# Editing an antibody against a bacterial GIY-YIG protein

The target was a bacterial GIY-YIG domain-containing protein: MAAEAAPVAAKGARRPREKRHHHHVYVVELADQVWNEPRFRKANPDYRLGMPFVYVGMTGLDPDLRFDKHKAGIQANRFVFDYGLRLLPRLYEVYNPMPYEAAREMEVELAIGLREAGYGVWQA

The starting antibody Fv, numbered sequentially along each chain: VH: QVQLQQSGPRLVRPSQTLSLTCAISGDSVSSSESAWSWIRQSPSRGLEWLGRTYYNFQWDNDYAVSVKSRITVNPDTSRNQFTLQLNSVTPEDTALYYCARAGDYPLAYLGLFDYWGQGTLVTVSS VL: QSALTQPASVSGSPGQSITISCTGTSSGVKRIFIVSWYQQHPDKAPKVLLYELKPASSGVSSRFSGSKSGNTASLTISGLQAEDQADYHCSSVTKKQPGVFGGGTKLTVL

Predicted starting complex, target first:
């Protein structure tokens, strides 16, 4: 789902105000060992053996910066801190950037969709 | 460049097993980056996904509910190919059969079929 | 009934824009997630056009674009050309299958 586009302003005139498109969804690959966590297994009753494990989140930052903060333990999700391997931009880049409310909705939809496809998912 | 080359018989008698082979070049059937599917097409049902094989930690398969009791999809790593076996065929199995690669990880499991074989028209009749 | 609903046919004149819809069904794909679109000319294998909202490769014309709203995905072809006359298929995923297809749409260029 594409972010809402701002109208193009003509020549020196101030453009009408638009919704700000500052938010991003992102997906982090998690190491296989995350399956040893009981809380993670409980969150994934439909997990199909052999499918990838991921974390789905939303941020007002660039996803690369947000991931770096997770790995540094700064306002970090525990699963991303302990098991995060890398971002998977092919799963989310098409949706960014978005207004805040759209990003919140997309975070949920992406997590639901990946779980329905058999992935192991932790949602922020 | 990934290429998929199909082979197998075009005429199969009712109650027999339909067997097709898909040879892969430009990729490996055992790659954890890809998944390997069979898809068929008929005028009455359009495109119909049948099943897949893939390697991630271990070999695994998924099969469409409509054919699950009759289908097997197997990799052959030594020949870099994968096969379809569909048992107990009837005239309703007459279709154009395709093999297809599902995209690169992580999209491989989400059904992005980016390379297709040339197709094999299989007729099931006496 | 197909897990995804597409119109059976659409038509347009050269230079026009046309849109082909792909809608989930309560008995199949309840929620559209990751949609891909395929173009199929007569006697040819399908060729992937879009992954979600974007061309699947650099060889796909920018005249093809996607959108998604609610439980409906759409393929739009702008600047319609004779070579666009083909069948178009959408595909998505379900818990049971990694690929389910719509019934297909025949596009006629008038």
């Amino acid at each position: 789902m594409a972010a809402e586009a701002a109208p193009v302003a003509a020549k020196g005139a101030r453009r009408p105000r638009e919704k700000r498109h500052h938010h991003h969804v992102y997906v982090v690959e998690l190491a296989d060992q995350v399956w040893n966590e009981p809380r993670f297994r409980k969150a994934n009753p439909d997990y199909r053996l052999g499918m990838p494990f991921v974390y789905v989140g939303m941020t007002g930052l660039d996803p690369d910066l947000r991931f770096d903060k997770h790995k540094a333990g700064i306002q970090a999700n525990r699963f991303v801190f302990d098991y995060g391997l890398r971002l998977l931009p092919r799963l989310y880049e098409v949706y960014n950037p978005m207004p805040y409310e759209a990003a919140r909705e997309m975070e949920v939809e992406l997590a639901i969709g990946l779980r329905e496809a058999g992935y192991g998912v932790w949602q922020a | 460049q990934v290429q998929l080359q199909q082979s197998g018989p075009r005429l199969v008698r009712p109650s027999q097993t339909l067997s097709l082979t898909c040879a892969i070049s430009g990729d490996s059937v055992s790659s954890s980056e890809s998944a390997w599917s069979w898809i068929r097409q008929s005028p009455s049902r359009g495109l119909e996904w049948l099943g897949r094989t893939y390697y991630n930690f271990q070999w695994d398969n998924d099969y469409a509910v409509s054919v699950k009791s009759r289908i097997t999809v197997n990799p052959d790593t030594s020949r870099n190919q994968f096969t379809l076996q569909l048992n107990s065929v009837t005239p309703e199995d007459t279709a154009l059969y395709y093999c297809a690669r599902a995209g690169d990880y992580p999209l491989a499991y989400l059904g992005l079929f980016d390379y297709w074989g040339q197709g094999t028209l299989v007729t099931v009749s006496s | 009934q197909s897990a995804l609903t597409q119109p059976a046919s659409v038509s347009g004149s050269p230079g026009q824009s046309i849109t082909i819809s792909c809608t989930g069904t309560s008995s199949g794909v309840k929620r559209i997630f990751i949609v891909s679109w395929y173009q199929q000319h007569p006697d040819k294998a399908p060729k992937v056009l879009l992954y979600e909202l974007k061309p699947a490769s650099s060889g796909v014309s920018s005249r093809f674009s996607g959108s998604k709203s609610g439980n409906t995905a759409s393929l739009t072809i702008s600047g319609l050309q004779a070579e666009d006359q083909a069948d178009y298929h959408c595909s998505s995923v379900t818990k049971k299958q990694p690929g389910v297809f719509g019934g297909g749409t025949k596009l006629t260029v008038l």

All structures and binding outcomes here were predicted by computation, and none was measured in an experiment.

1. The first design changed Y to L at heavy position 54 and L to D at heavy position 107. Y54 had hydrogen-bonded to target R48, and L107 had rested against target R90. Predicted binding was sharply reduced, and the starting antibody remained the baseline. The design could not be placed reliably on the target, so its contacts were unknown. Losing the aromatic ring or putting a charge at a packing position may have hurt, but the effects could not be separated.

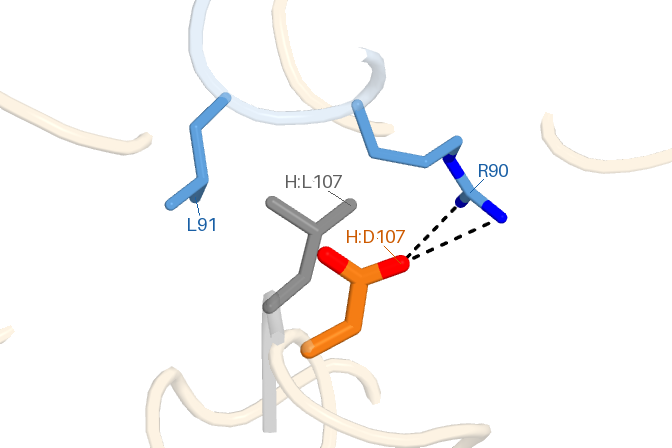
L to D at heavy position 107, with the old side chain in gray, the new one in orange, and target R90 and L91 in blue. Only one of the repeated predictions is pictured each time, with dashes for its possible hydrogen bonds; the text counts only contacts that most of the models share.

2. This design paired N to D at heavy position 61 with E to D at light position 52. N61 had made no consistent target contact, while E52 had lain against target V94 and Y95. The pair underperformed in silico and was dropped. Heavy D61 also found no stable partner, and light D52 traded the packing for a hydrogen bond to Y95. The shorter acid may have covered this helical patch less well, though the added heavy-chain charge could also have mattered.

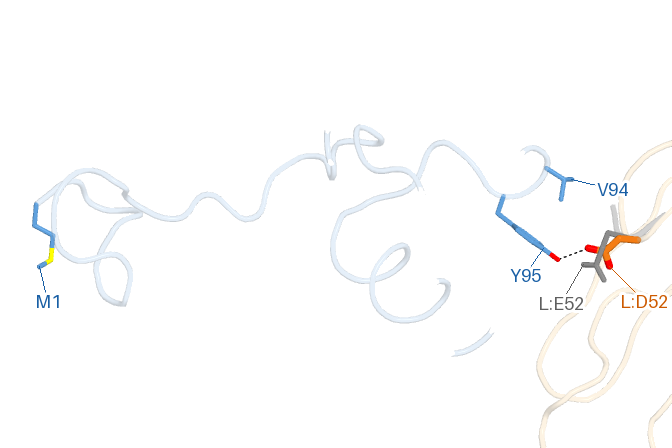
E to D at light position 52, with target M1, V94 and Y95.

3. Next came D to Y at heavy position 60, in CDR-H2, where the aspartate had only grazed target L49. Predicted affinity rose substantially, and the design became the baseline. Y60 lay against target L49 and G50. Elsewhere, heavy Y54 gained packing with G50, light K95 gained a backbone hydrogen bond to target R48, and heavy F57 eased away from target D32. A broad ring probably suited the leucine and the exposed glycine backbone of this loop better than a small charged group had.

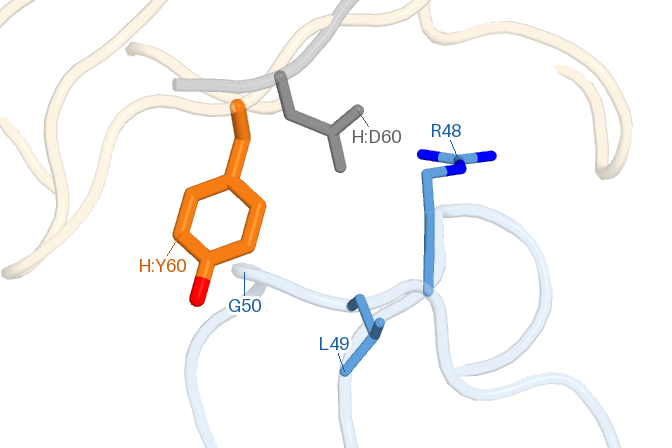
D to Y at heavy position 60, with target R48, L49 and G50.

4. In CDR-H3, the edit was P to L at heavy position 106. The proline had nestled among target L88, R90 and L91, with its backbone hydrogen-bonded to target Y119. The calculation disfavored leucine, so proline stayed. L106 kept the hydrogen bond and L88 and reached target P52, but lost R90 and L91. The larger, more flexible residue probably fitted this spot less neatly than the compact ring.

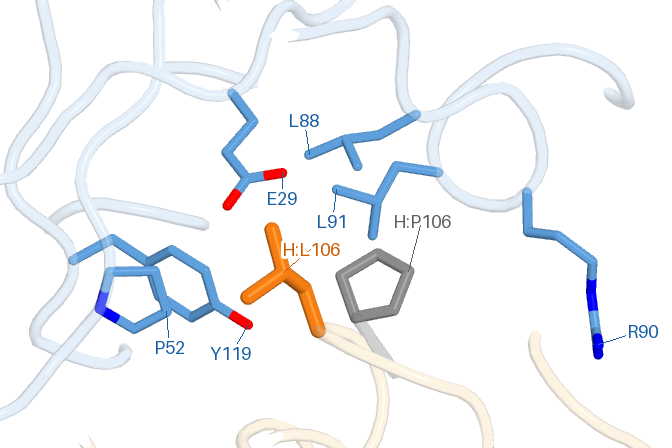
P to L at heavy position 106, with target E29, P52, L88, R90, L91 and Y119.

5. Two edits came together: Y to E at heavy position 105 and E to R at light position 52. Y105 had hydrogen-bonded to target E29 and pressed against E29, P52 and L88, while E52 had touched target Y95. Predicted affinity fell steeply, and neither edit was kept. No trustworthy model of the complex emerged. Plausibly, the glutamate removed aromatic packing and repelled target E29, while the arginine brought positive charge near target R90. Either could have been responsible.

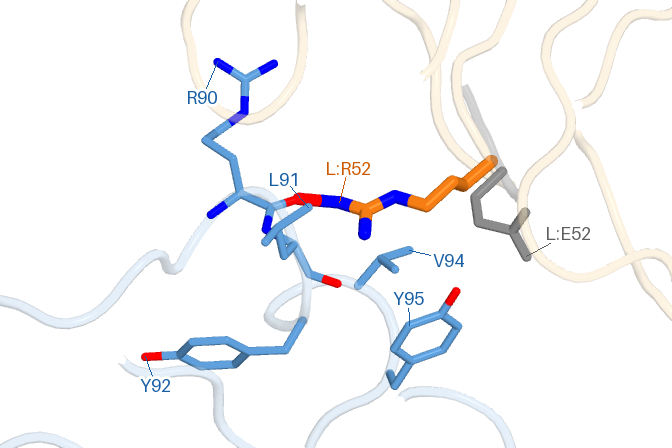
E to R at light position 52, with target R90, L91, Y92, V94 and Y95.

6. The edit K to R at light position 54 replaced a CDR-L2 lysine that had leaned on target V94. Predicted binding was essentially unchanged, and the baseline kept its lysine. R54 made the same contact. Both side chains have a hydrocarbon stretch that can lie against a valine, so the shape of the charged tip seemed to matter little.

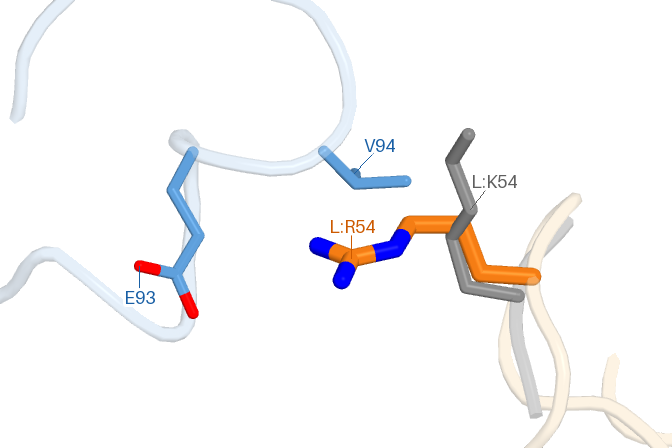
K to R at light position 54, with target E93 and V94.

7. This design changed P to T at heavy position 106, replacing the ring that had sat against target L88, R90 and L91. It underperformed the baseline in silico and was set aside. T106 retained L88, L91 and the backbone hydrogen bond to target Y119, but no longer packed against R90. That loss, shared with leucine, may have contributed, as may the greater freedom of a loop without its proline.

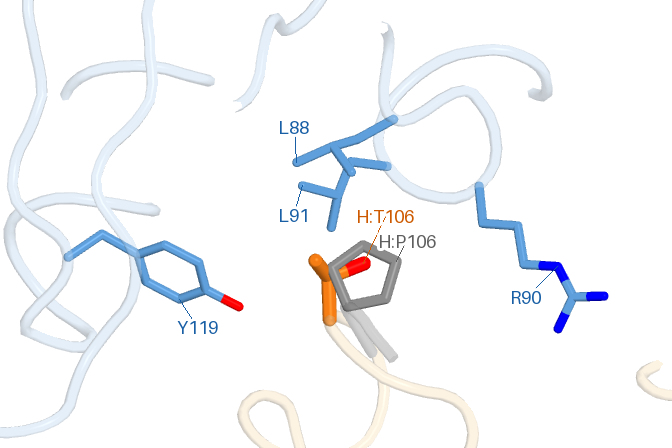
P to T at heavy position 106, with target L88, R90, L91 and Y119.

8. In CDR-H2, F to S at heavy position 57 replaced a ring that by now only brushed target D32. Predicted binding was improved, and S57 joined heavy Y60 in the baseline. The serine's contact with D32 was just as marginal, so the contacts did not explain the gain. A small polar residue may simply have been easier to accommodate beside an acid than a large hydrophobic one with little to cover.

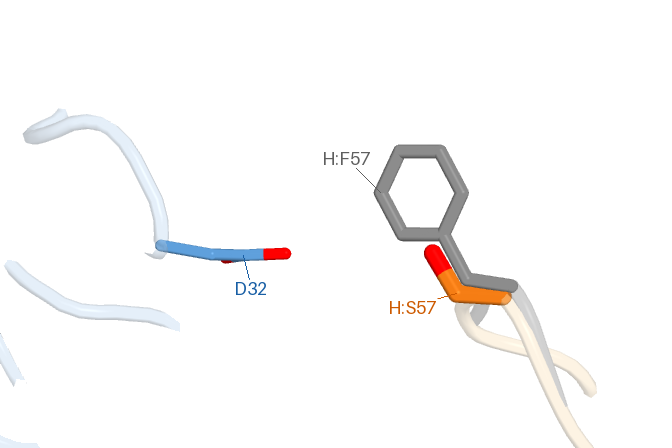
F to S at heavy position 57, with target D32.

9. The next edit was Y to W at heavy position 109, where the CDR-H3 tyrosine had covered target M51, P52 and Y119. Predicted affinity fell, and tyrosine was retained. W109 touched the same residues, and neighboring heavy L110 even gained packing with target L114. The contacts therefore offered no clear cause, though the bulkier ring may have fitted the site less comfortably.

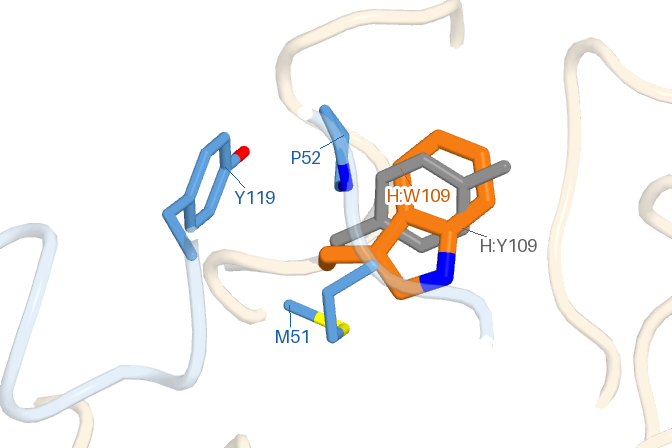
Y to W at heavy position 109, with target M51, P52 and Y119.

10. Changing Y to F at heavy position 54 removed the hydroxyl from a ring that had rested on target G50. The calculation rated the design about level with the baseline, which stayed as it was. F54 also lay against G50, suggesting that the ring supplied the useful contact and the hydroxyl added little in this setting.

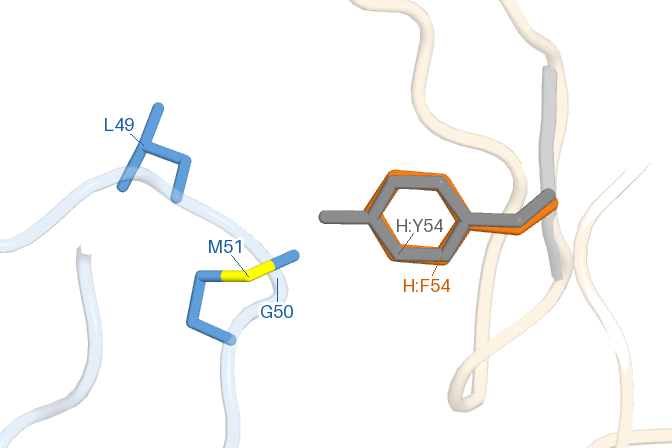
Y to F at heavy position 54, with target L49, G50 and M51.

11. In CDR-L1, the edit was R to M at light position 31. The arginine had hydrogen-bonded to the backbone of target E109, in a helix. Predicted binding was reduced, and the edit was discarded. M31 only skimmed target E109 and G113. Methionine's side chain cannot donate that hydrogen bond and offers no positive charge to this acidic stretch, which probably accounted for the decline.

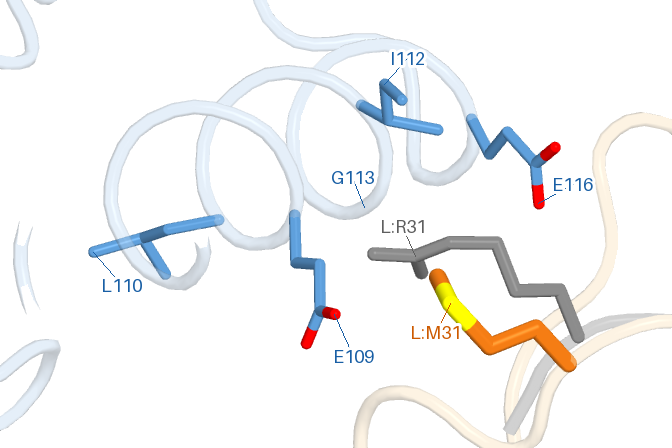
R to M at light position 31, with target E109, L110, I112, G113 and E116.

12. This design combined F to Y at light position 33 with Q to M at light position 97. F33 had packed against target L110, G113 and L114, whereas Q97 had scarcely reached target R48. The calculation strongly disfavored the pair, and the baseline stood. Y33 kept L110 and G113 but lost L114, and M97 stayed at the fringe of R48. Light K95 gained a hydrogen bond between its backbone and that of target E116, while heavy Y105 lost its packing with target L88. A hydroxyl on the nonpolar helix face may have been costly, although neither edit was tested alone.

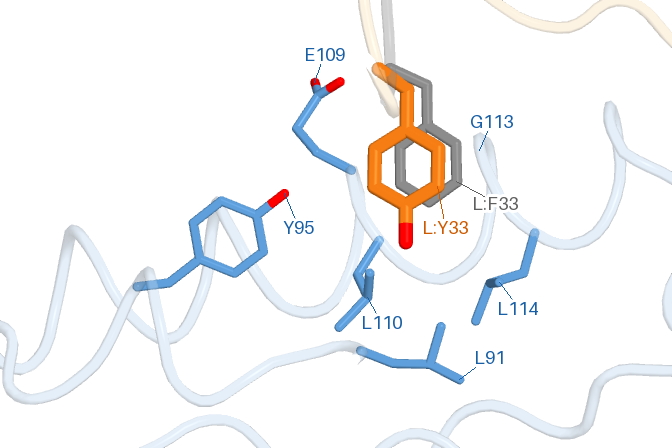
F to Y at light position 33, with target L91, Y95, E109, L110, G113 and L114.

13. The edit P to N at heavy position 106 put a polar amide where proline had met target L88, R90 and L91. Predicted affinity fell, so proline remained. N106 touched target P52, L88 and Y119 and kept the backbone hydrogen bond, while heavy D104 gained a salt bridge to R90. Like leucine and threonine, however, asparagine gave up both proline's rigidity and its packing with R90, a plausible common explanation.

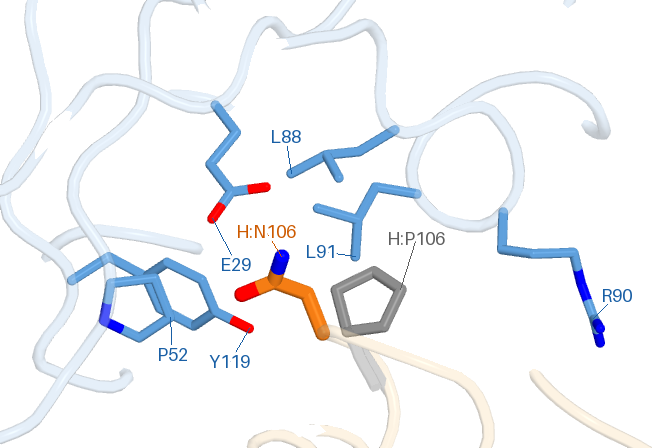
P to N at heavy position 106, with target E29, P52, L88, R90, L91 and Y119.

14. This design changed I to F at light position 34 and G to F at light position 99. I34 had made only glancing contact with target Y95, and G99 had no regular partner on the target. The design outperformed the baseline in silico, and both edits were kept. F34 took over the patch of target L110, G113 and L114, while light F33 shifted to target I112, G113 and E116. Adjacent rings probably covered the helix more fully. F99 made no lasting target contact, but an indirect contribution could not be excluded.

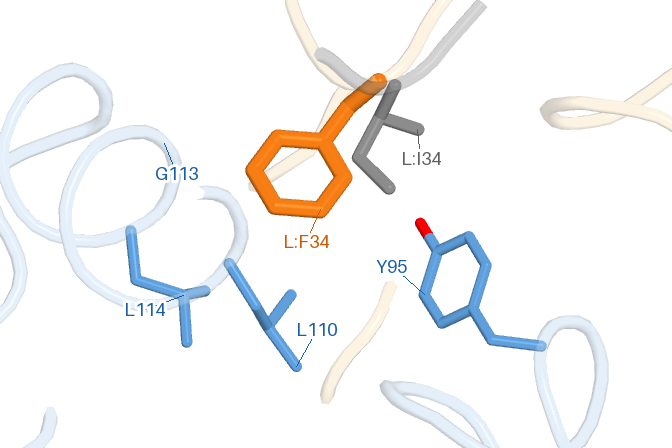
I to F at light position 34, with target Y95, L110, G113 and L114.

Design 14 was the best overall, with predicted binding greatly improved over the start. It carried heavy S57 and Y60 and light F34 and F99: VH: QVQLQQSGPRLVRPSQTLSLTCAISGDSVSSSESAWSWIRQSPSRGLEWLGRTYYNSQWYNDYAVSVKSRITVNPDTSRNQFTLQLNSVTPEDTALYYCARAGDYPLAYLGLFDYWGQGTLVTVSS VL: QSALTQPASVSGSPGQSITISCTGTSSGVKRIFFVSWYQQHPDKAPKVLLYELKPASSGVSSRFSGSKSGNTASLTISGLQAEDQADYHCSSVTKKQPFVFGGGTKLTVL

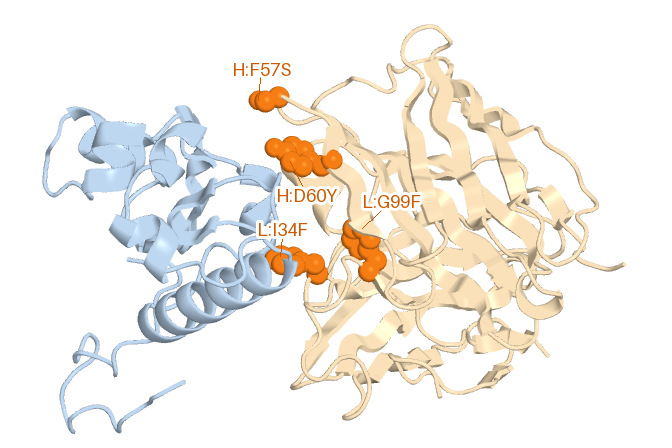
The whole final complex, with the target in pale blue, the antibody in pale orange and the side chains that differ from the start as orange spheres.

Against this target, the predictions favored aromatic side chains on several surfaces. Heavy Y60 and either Y or F at heavy 54 covered the target's L49 and G50 loop, with a small polar residue preferred at heavy 57. In CDR-H3, heavy Y105 hydrogen-bonded to target E29, heavy P106 fitted against target L88, R90 and L91, and heavy Y109 covered target M51, P52 and Y119. The target helix around G113 was best served by phenylalanines at light 33 and 34 beside arginine at light 31. Light 54 accepted either K or R.

The predictions disfavored L, T or N at heavy 106, tryptophan at heavy 109 and methionine at light 31. Less certainly, because the edits came in pairs, they argued against acids at heavy 105 and 107, a hydroxyl at light 33, and shortening light E52 or reversing its charge.